# Designing a minibinder for a Microcoleus WD40 repeat protein

The target is a WD40 repeat domain-containing protein from an unclassified Microcoleus.

Target sequence: MRVWLLARSHKLSRFSSSDGTIKLWNLRSRECSQTIKGYANCLAFSRDGQTLAAGGWDRNIQLRQLSNPDSSITLAGHFNSINAIVFSPDGRTVVSASADGNLKFWNARTGEQIHTLGGHRAAVTCLTFSRDGETVITGSLDKTIKFWGIN

Starting binder: DMIANAFRMADMLARIMKGENREESLRRVADARRRYEAGEDEEDIMEELVDLVDEFEEILDAEQ

Backbone model:
């Protein structure tokens, strides 16, 4: 059975996560292009396609290089489910949004937590980077959209 | 719920656009929502929303 999950910033792929694997599908060829161990509620690819971030119900994010997908760095610190993940345009930063109402910023290479931004009064449900990487934009169940200057 | 989150993302991106792009994009999201609520296939709507989000990000890039 196929499960649709939203794959931010990778419009030629979709994925399923129902048997302890994440299957990536190339939408143009209509074939499964990769199978990776794990469960995910949300995914993000770096712009160069080399790095995958996967997160979900266990409050953690697994950061993987696609050249070595059996190995991962765990990004831990959120207090609730991960609702959205994005990479900065230069691929150096991962940003995560959680049902705990926080955003967290992570070094994409080392997994080091850089910042936590609070301010939403309910779950953060969506997030994106501006093209120049200087602004993060978030939407929340608190009915607000917030703009966060980066730098 | 994934489709609810996809609608929220498309709506957020549309609302931060400028001028007529904002109004046109909001109409496209509202049309998809009406069809979803009227019973159109969820997988078809979800695929449309993924395409809308990608297109909206391209529009936002062009505005800046």
């Amino acid at each position: 059975m196929r499960v649709w999950l939203l794959a931010r910033s990778h419009k030629l792929s979709r994925f399923s996560s129902s048997d302890g694997t994440i299957k990536l599908w190339n939408l143009r060829s209509r074939e499964c292009s990769q199978t990776i161990k794990g469960y995910a509620n949300c995914l993000a690819f770096s712009r160069d396609g080399q790095t995958l971030a996967a997160g979900g119900w266990d409050r953690n994010i697994q950061l993987r290089q696609l050249s070595n997908p059996d190995s991962s760095i765990t990004l831990a610190g959120h207090f609730n489910s991960i609702n959205a993940i994005v990479f900065s345009p230069d691929g150096r930063t991962v940003v995560s949004a959680s049902a705990d109402g926080n955003l967290k910023f992570w070094n994409a290479r080392t997994g080091e937590q850089i910042h936590t931004l609070g301010g939403h009064r309910a779950a953060v449900t969506c997030l994106t980077f501006s093209r120049d990487g200087e602004t993060v934009i978030t939407g929340s169940l608190d009915k607000t959209i917030k703009f966060w200057g980066i730098n | 719920d994934m489709i609810a989150n996809a609608f929220r993302m498309a709506d957020m991106l549309a609302r931060i656009m400028k001028g007529e792009n904002r109004e046109e994009s909001l109409r496209r999201v509202a049309d998809a929502r009406r069809r979803y609520e009227a019973g159109e296939d969820e997988e078809d709507i979800m695929e449309e929303l993924v395409d809308l989000v990608d297109e909206f990000e391209e529009i936002l890039d062009a505005e800046q």

All structures and binding outcomes here are computed predictions, not measurements.

## L13->F

Is this mutant predicted to bind more strongly or more weakly than the starting design?

More weakly. Binder L13, in helix 1, rests against target T128, but with phenylalanine the complex cannot be modelled reliably. A rigid aromatic ring may not fit where leucine does. The replacement is dropped.

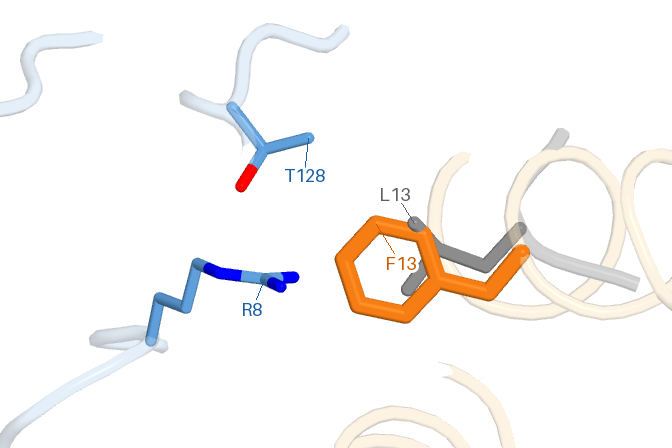
L13->F near target R8 and T128, with the old side chain gray, the new one orange and target residues blue. Each close-up shows one of several predicted models, with close polar atoms joined by dashes; the text follows the consensus of the predictions, so the two can differ.

## M9->W

Does M9->W give the target a stronger predicted partner than the starting design?

No, a weaker one. Binder M9, also in helix 1, lies against target R8, C126 and L127. Tryptophan leaves the binder's placement uncertain, perhaps because its broad ring cannot follow the path of a slender, flexible chain. Methionine stays.

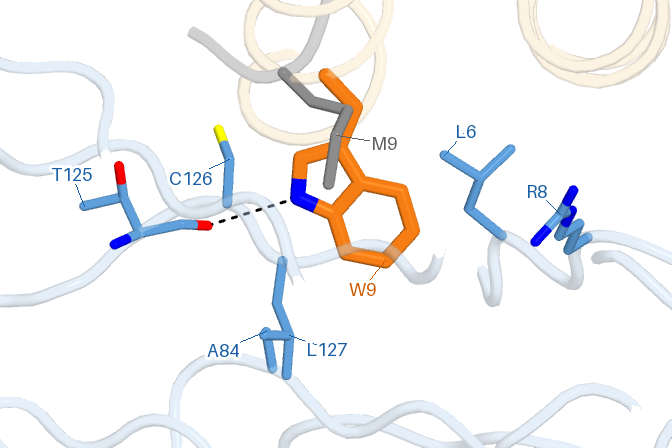
M9->W beside target R8, C126 and L127.

## E58->W

Does predicted binding go up, go down or stay flat after E58->W?

It goes down. Binder E58, in helix 3, has no persistent contact with the target, yet the mutant yields no dependable binding arrangement. Lost contacts cannot explain this, though added bulk might. Glutamate is retained.

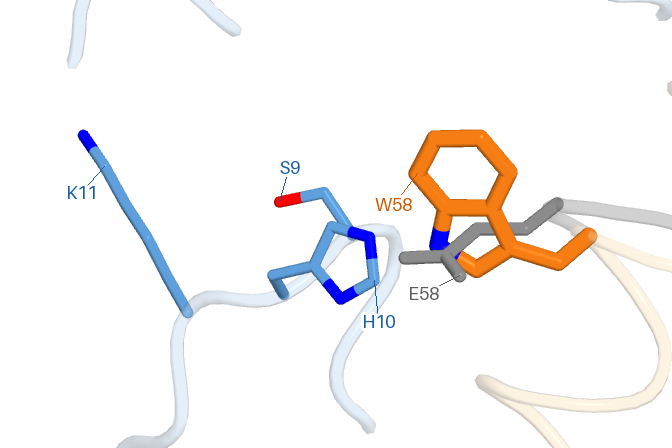
E58->W near target S9, H10 and K11.

## E58->T

How is this mutant expected to bind compared with the starting design?

About equally well. Threonine, like glutamate, makes no lasting target contact. The negative charge therefore seems dispensable, which suggests that tryptophan's problem is its size or greasiness. The starting design remains the one to beat.

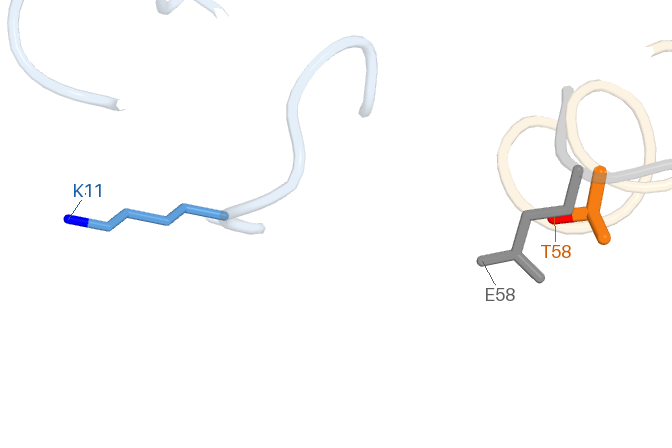
E58->T near target K11.

## V50->D

Which word fits this mutant's predicted binding, stronger or weaker?

Stronger. Position 50, in binder helix 3, leans on target L6 as either valine or aspartate, while binder E43 loses its contact with target W4. These contacts do not explain the gain. The new negative charge may suit the nearby target R14, although no salt bridge appears. D50 is carried forward.

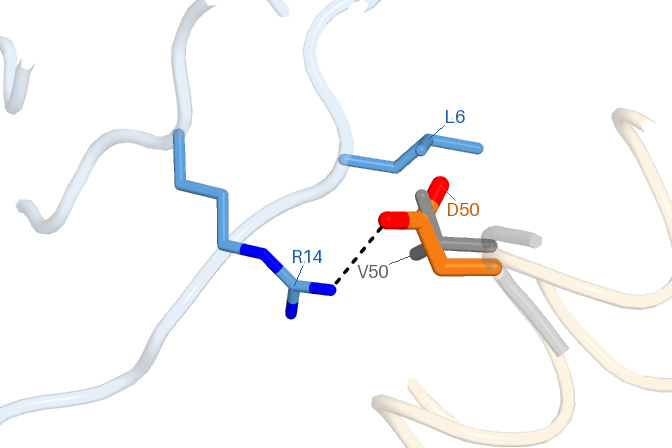
V50->D with target L6 and R14.

## R8->H

Would R8->H be expected to make a stronger partner than the best design so far?

Yes, a stronger one. In binder helix 1, arginine lies against target T125 and L141. Histidine gives up L141 but stays against T125 and forms a hydrogen bond with it. Binder N5 also reaches T125, and binder M2 meets target R2. A compact polar ring plausibly suits this threonine better than a long, charged chain does. H8 is kept.

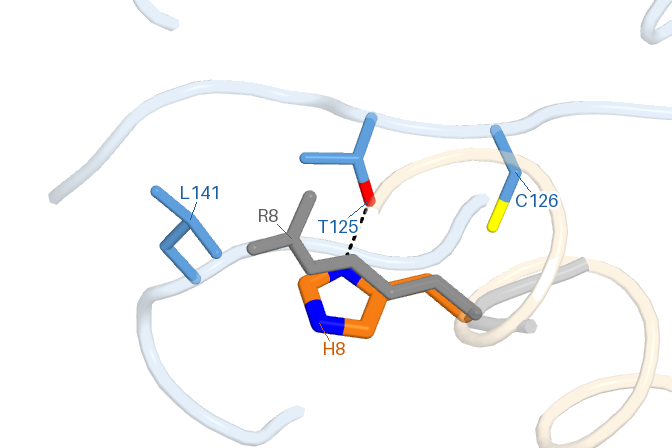
R8->H among target T125, C126 and L141.

## A6->Q + M9->K + A62->E

Is modelled binding up, down or flat after these replacements?

Up. In helix 1, binder M9 touches target C126, L127 and T128. Lysine keeps the C126 contact and hydrogen-bonds to the L127 backbone, pairing a methionine-like hydrocarbon stem with a polar tip. Binder A6 only grazes target L6, and Q6 has no stable contact. Position 62, in helix 3, has none before or after.

The binder also shifts. Its N5 and L13 gain contacts with target N83 and T128 respectively, while its M2 and M46 lose target R2 and W4. Lysine is a tempting explanation, but the replacements arrive together and none can take sole credit. All three are carried forward.

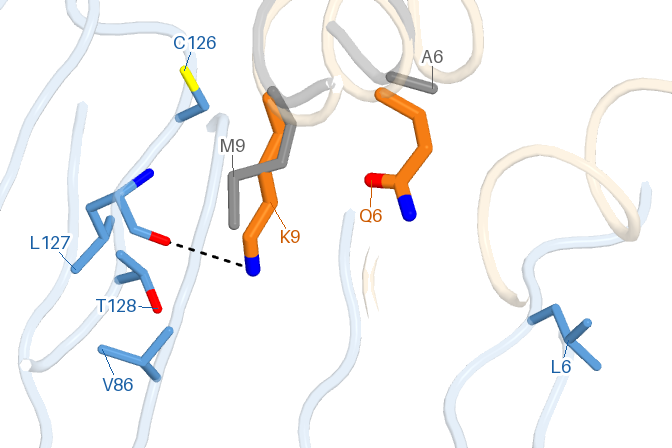
M9->K and A6->Q near target L6, C126, L127 and T128.

## K9->S

How does the predicted binding of K9->S compare with that of the best design so far?

It is far weaker. Binder K9 lies along target C126 and bonds to the L127 backbone, whereas the serine mutant has no trustworthy modelled placement. Serine can form hydrogen bonds but is probably too short to do either job. Together with the tryptophan result, this suggests that position 9 needs length without bulk. Lysine stays.

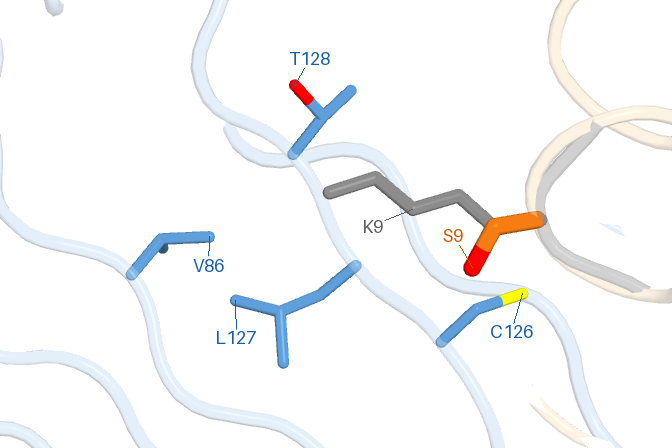
K9->S laid onto the earlier design's pose, beside target V86, C126, L127 and T128.

## E20->K

Stronger or weaker: what is predicted for E20->K?

Neither; binding is about equal. Position 20, in binder helix 2, engages the target with neither side chain, so the reversed charge presumably has nothing to act on. The replacement is not adopted.

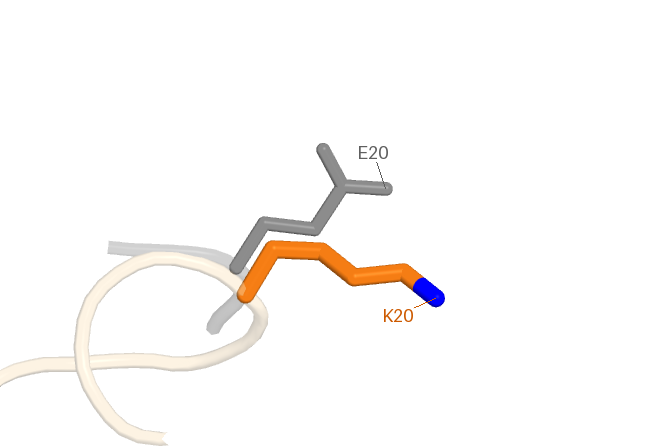
E20->K, with no target residue close enough to draw.

## D1->S

Does the model make D1->S a stronger partner than the best design so far?

Yes. Aspartate in the binder's N-terminal loop has no regular target contact, and serine just brushes target N41. Binder H8 loses its packing against target T125 but keeps the hydrogen bond. Such small changes do not clearly account for the improvement, though a small, neutral residue may sit more easily at this edge. S1 is carried forward.

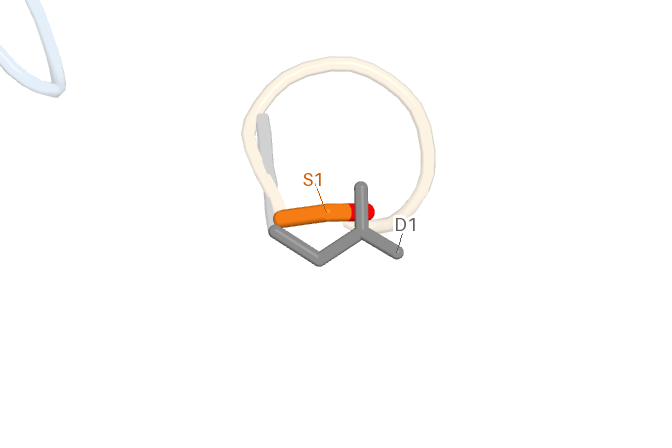
D1->S, with no target residue near enough to be shown.

## R15->L

Does R15->L send predicted binding up, send it down or leave it flat?

Down, and by a lot. Both arginine and leucine at this helix 1 position touch target I145, but the binder shifts and its H8 loses contact with target S140. Leucine looks like a natural partner for isoleucine, yet arginine's long stem already provides hydrocarbon contact, and its reach or charge may help set the binder's position. R15 stays.

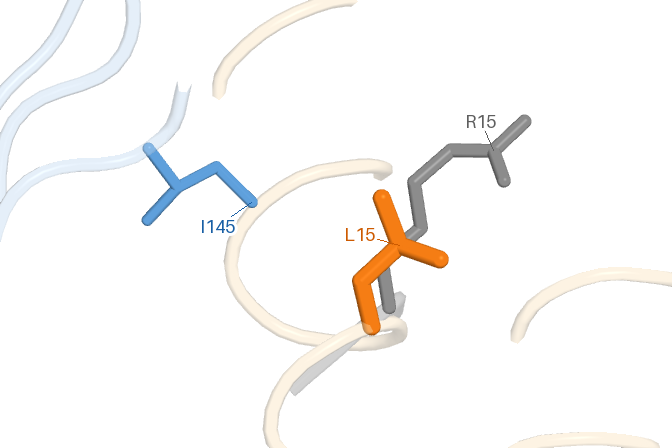
R15->L next to target I145.

## E42->I + M46->L + L52->M

How is this mutant modelled to bind relative to the best design so far?

Much the same. All three positions are in binder helix 3, and none starts with a consistent target contact. I42 and M52 gain none, while L46 skims target V3 and W4. Binder E47 forms a salt bridge with target R14, but binder R15 loses target I145. The changes may offset one another, and none is kept.

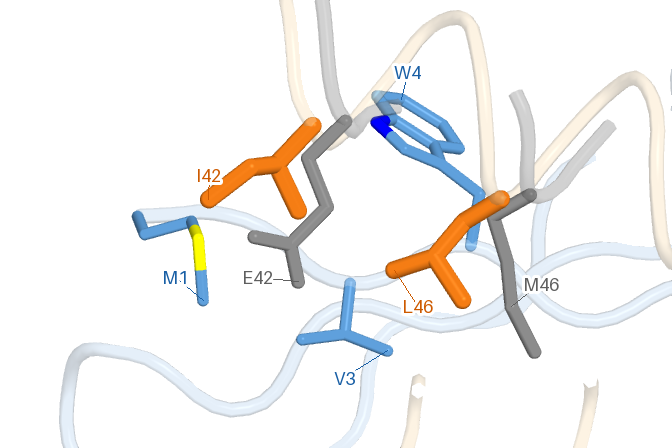
M46->L and E42->I near target M1, V3 and W4.

## E42->I

Taken alone, does this replacement make predicted binding stronger or weaker?

Neither. Binder position 42 has no sustained target contact as glutamate or isoleucine, and a hydrophobic side chain presumably offers little without a surface to cover. E42 is left in place.

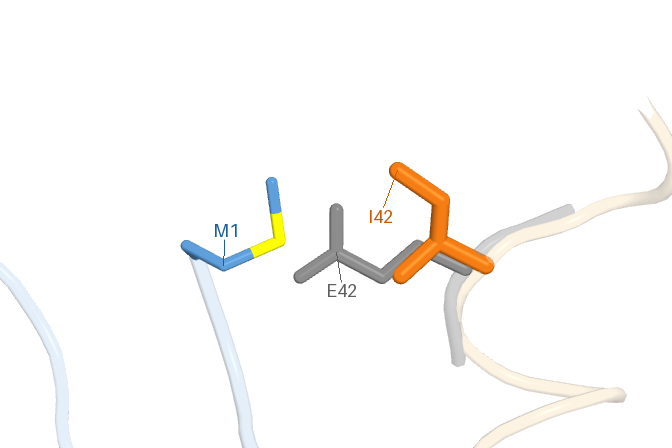
E42->I near target M1.

## L13->H + E42->H + E58->I

Is this mutant a stronger predicted partner than the best design so far?

No, a far weaker one. Binder L13 rests on target T128, while E42 and E58 have no firm contacts. With all three replaced, no convincing complex emerges. Position 13 is a reasonable suspect, since phenylalanine also fares poorly there, but position 58 has proved sensitive too, and the cause is not isolated. All three are discarded.

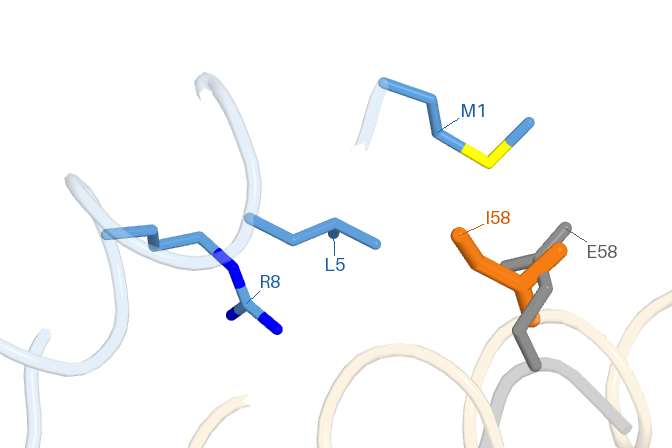
E58->I near target M1, L5 and R8.

## E43->D

Up, down or flat: where does expected binding go after E43->D?

It stays flat. In helix 3, binder E43 touches target R2. The shorter aspartate instead lies against target W4 and hydrogen-bonds to it, and binder D61 gains a salt bridge with target R131. Either acid seems acceptable beside this target loop, and the new polar bonds bring no clear benefit. E43 stays.

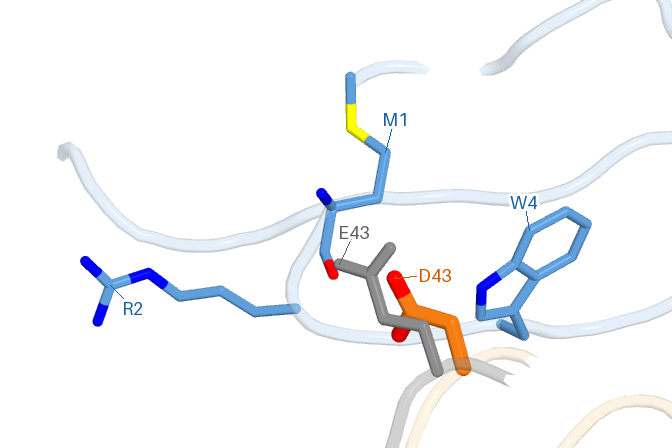
E43->D with target M1, R2 and W4.

## D44->V

How should this mutant bind, by prediction, compared with the best design so far?

About as well. Neither aspartate nor valine at this helix 3 position holds a contact with the target. The salt bridge between binder D61 and target R131 appears again without an improvement, suggesting that it adds little. The replacement is set aside.

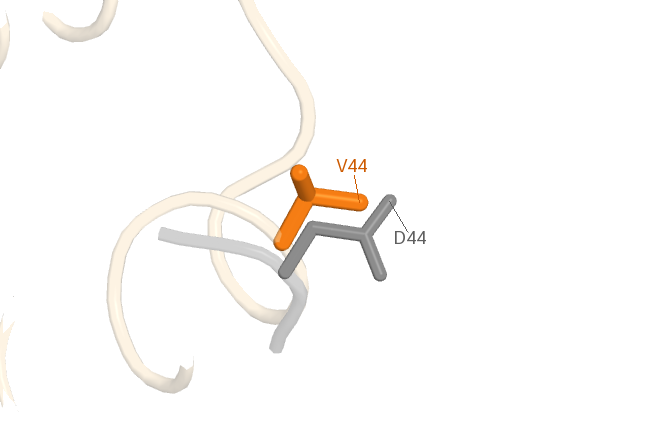
D44->V, with no target residue within drawing range.

## H8->Q + M12->A + I16->G

Is the computed binding of this mutant stronger or weaker?

Far weaker. These positions line one face of binder helix 1. H8 hydrogen-bonds to target T125 and touches C126, G139 and S140. M12 covers target C126, L127, I137, T138 and I145, and I16 meets target I137, I145 and F147. The mutant cannot be placed with confidence. Alanine and glycine remove much of the hydrophobic surface, glycine can destabilize a helix, and glutamine lacks histidine's ring. Any of these could contribute, and none of the replacements is kept.

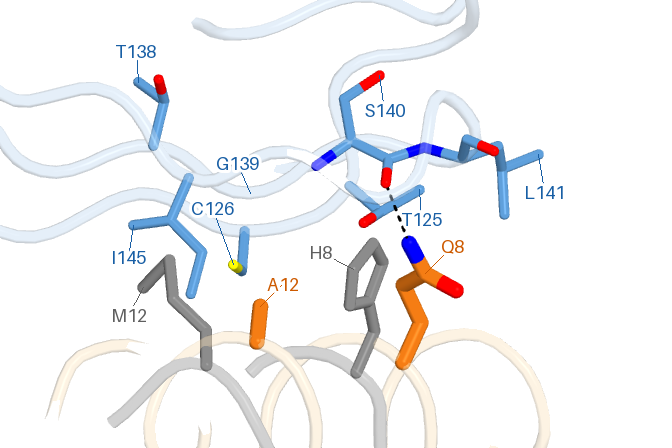
H8->Q and M12->A among target T125, C126, T138, G139, S140 and I145.

## What this target wants from a binder

The best design overall carries D1->S + A6->Q + R8->H + M9->K + V50->D + A62->E. It is predicted to bind far better than the start, with a confidently modelled interface.

Final binder: SMIANQFHKADMLARIMKGENREESLRRVADARRRYEAGEDEEDIMEELDDLVDEFEEILDEEQ

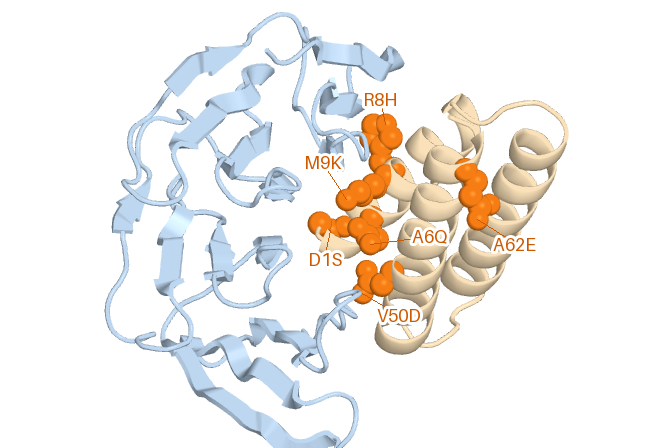
The whole final complex, with the target pale blue, the binder pale orange and side chains that differ from the start as orange spheres.

The predictions favor a binder that lays helix 1 across the target's strands. Sizeable hydrophobic side chains, M12 and I16, cover the patch around target L127, I137, I145 and F147, although neither is tested alone. Beside them, the models favor histidine at binder position 8 to bond with target T125, and a long, slender residue at 9, with lysine reaching the target's L127 backbone. They also prefer leucine at 13 against target T128 and arginine at 15 against target I145.

Binder M2 and N5 extend the interface to target N41 and N83, while binder E43, E57 and D61 meet target R2, T128 and R131 respectively. Serine at binder position 1 and aspartate at 50 improve predicted binding for less certain reasons.

The predictions argue against large aromatic residues at binder positions 9, 13 and 58, serine at 9, leucine at 15, and stripping down 8, 12 and 16 together. The replacements tried at 20, 42, 43 and 44 leave predicted binding about where it was.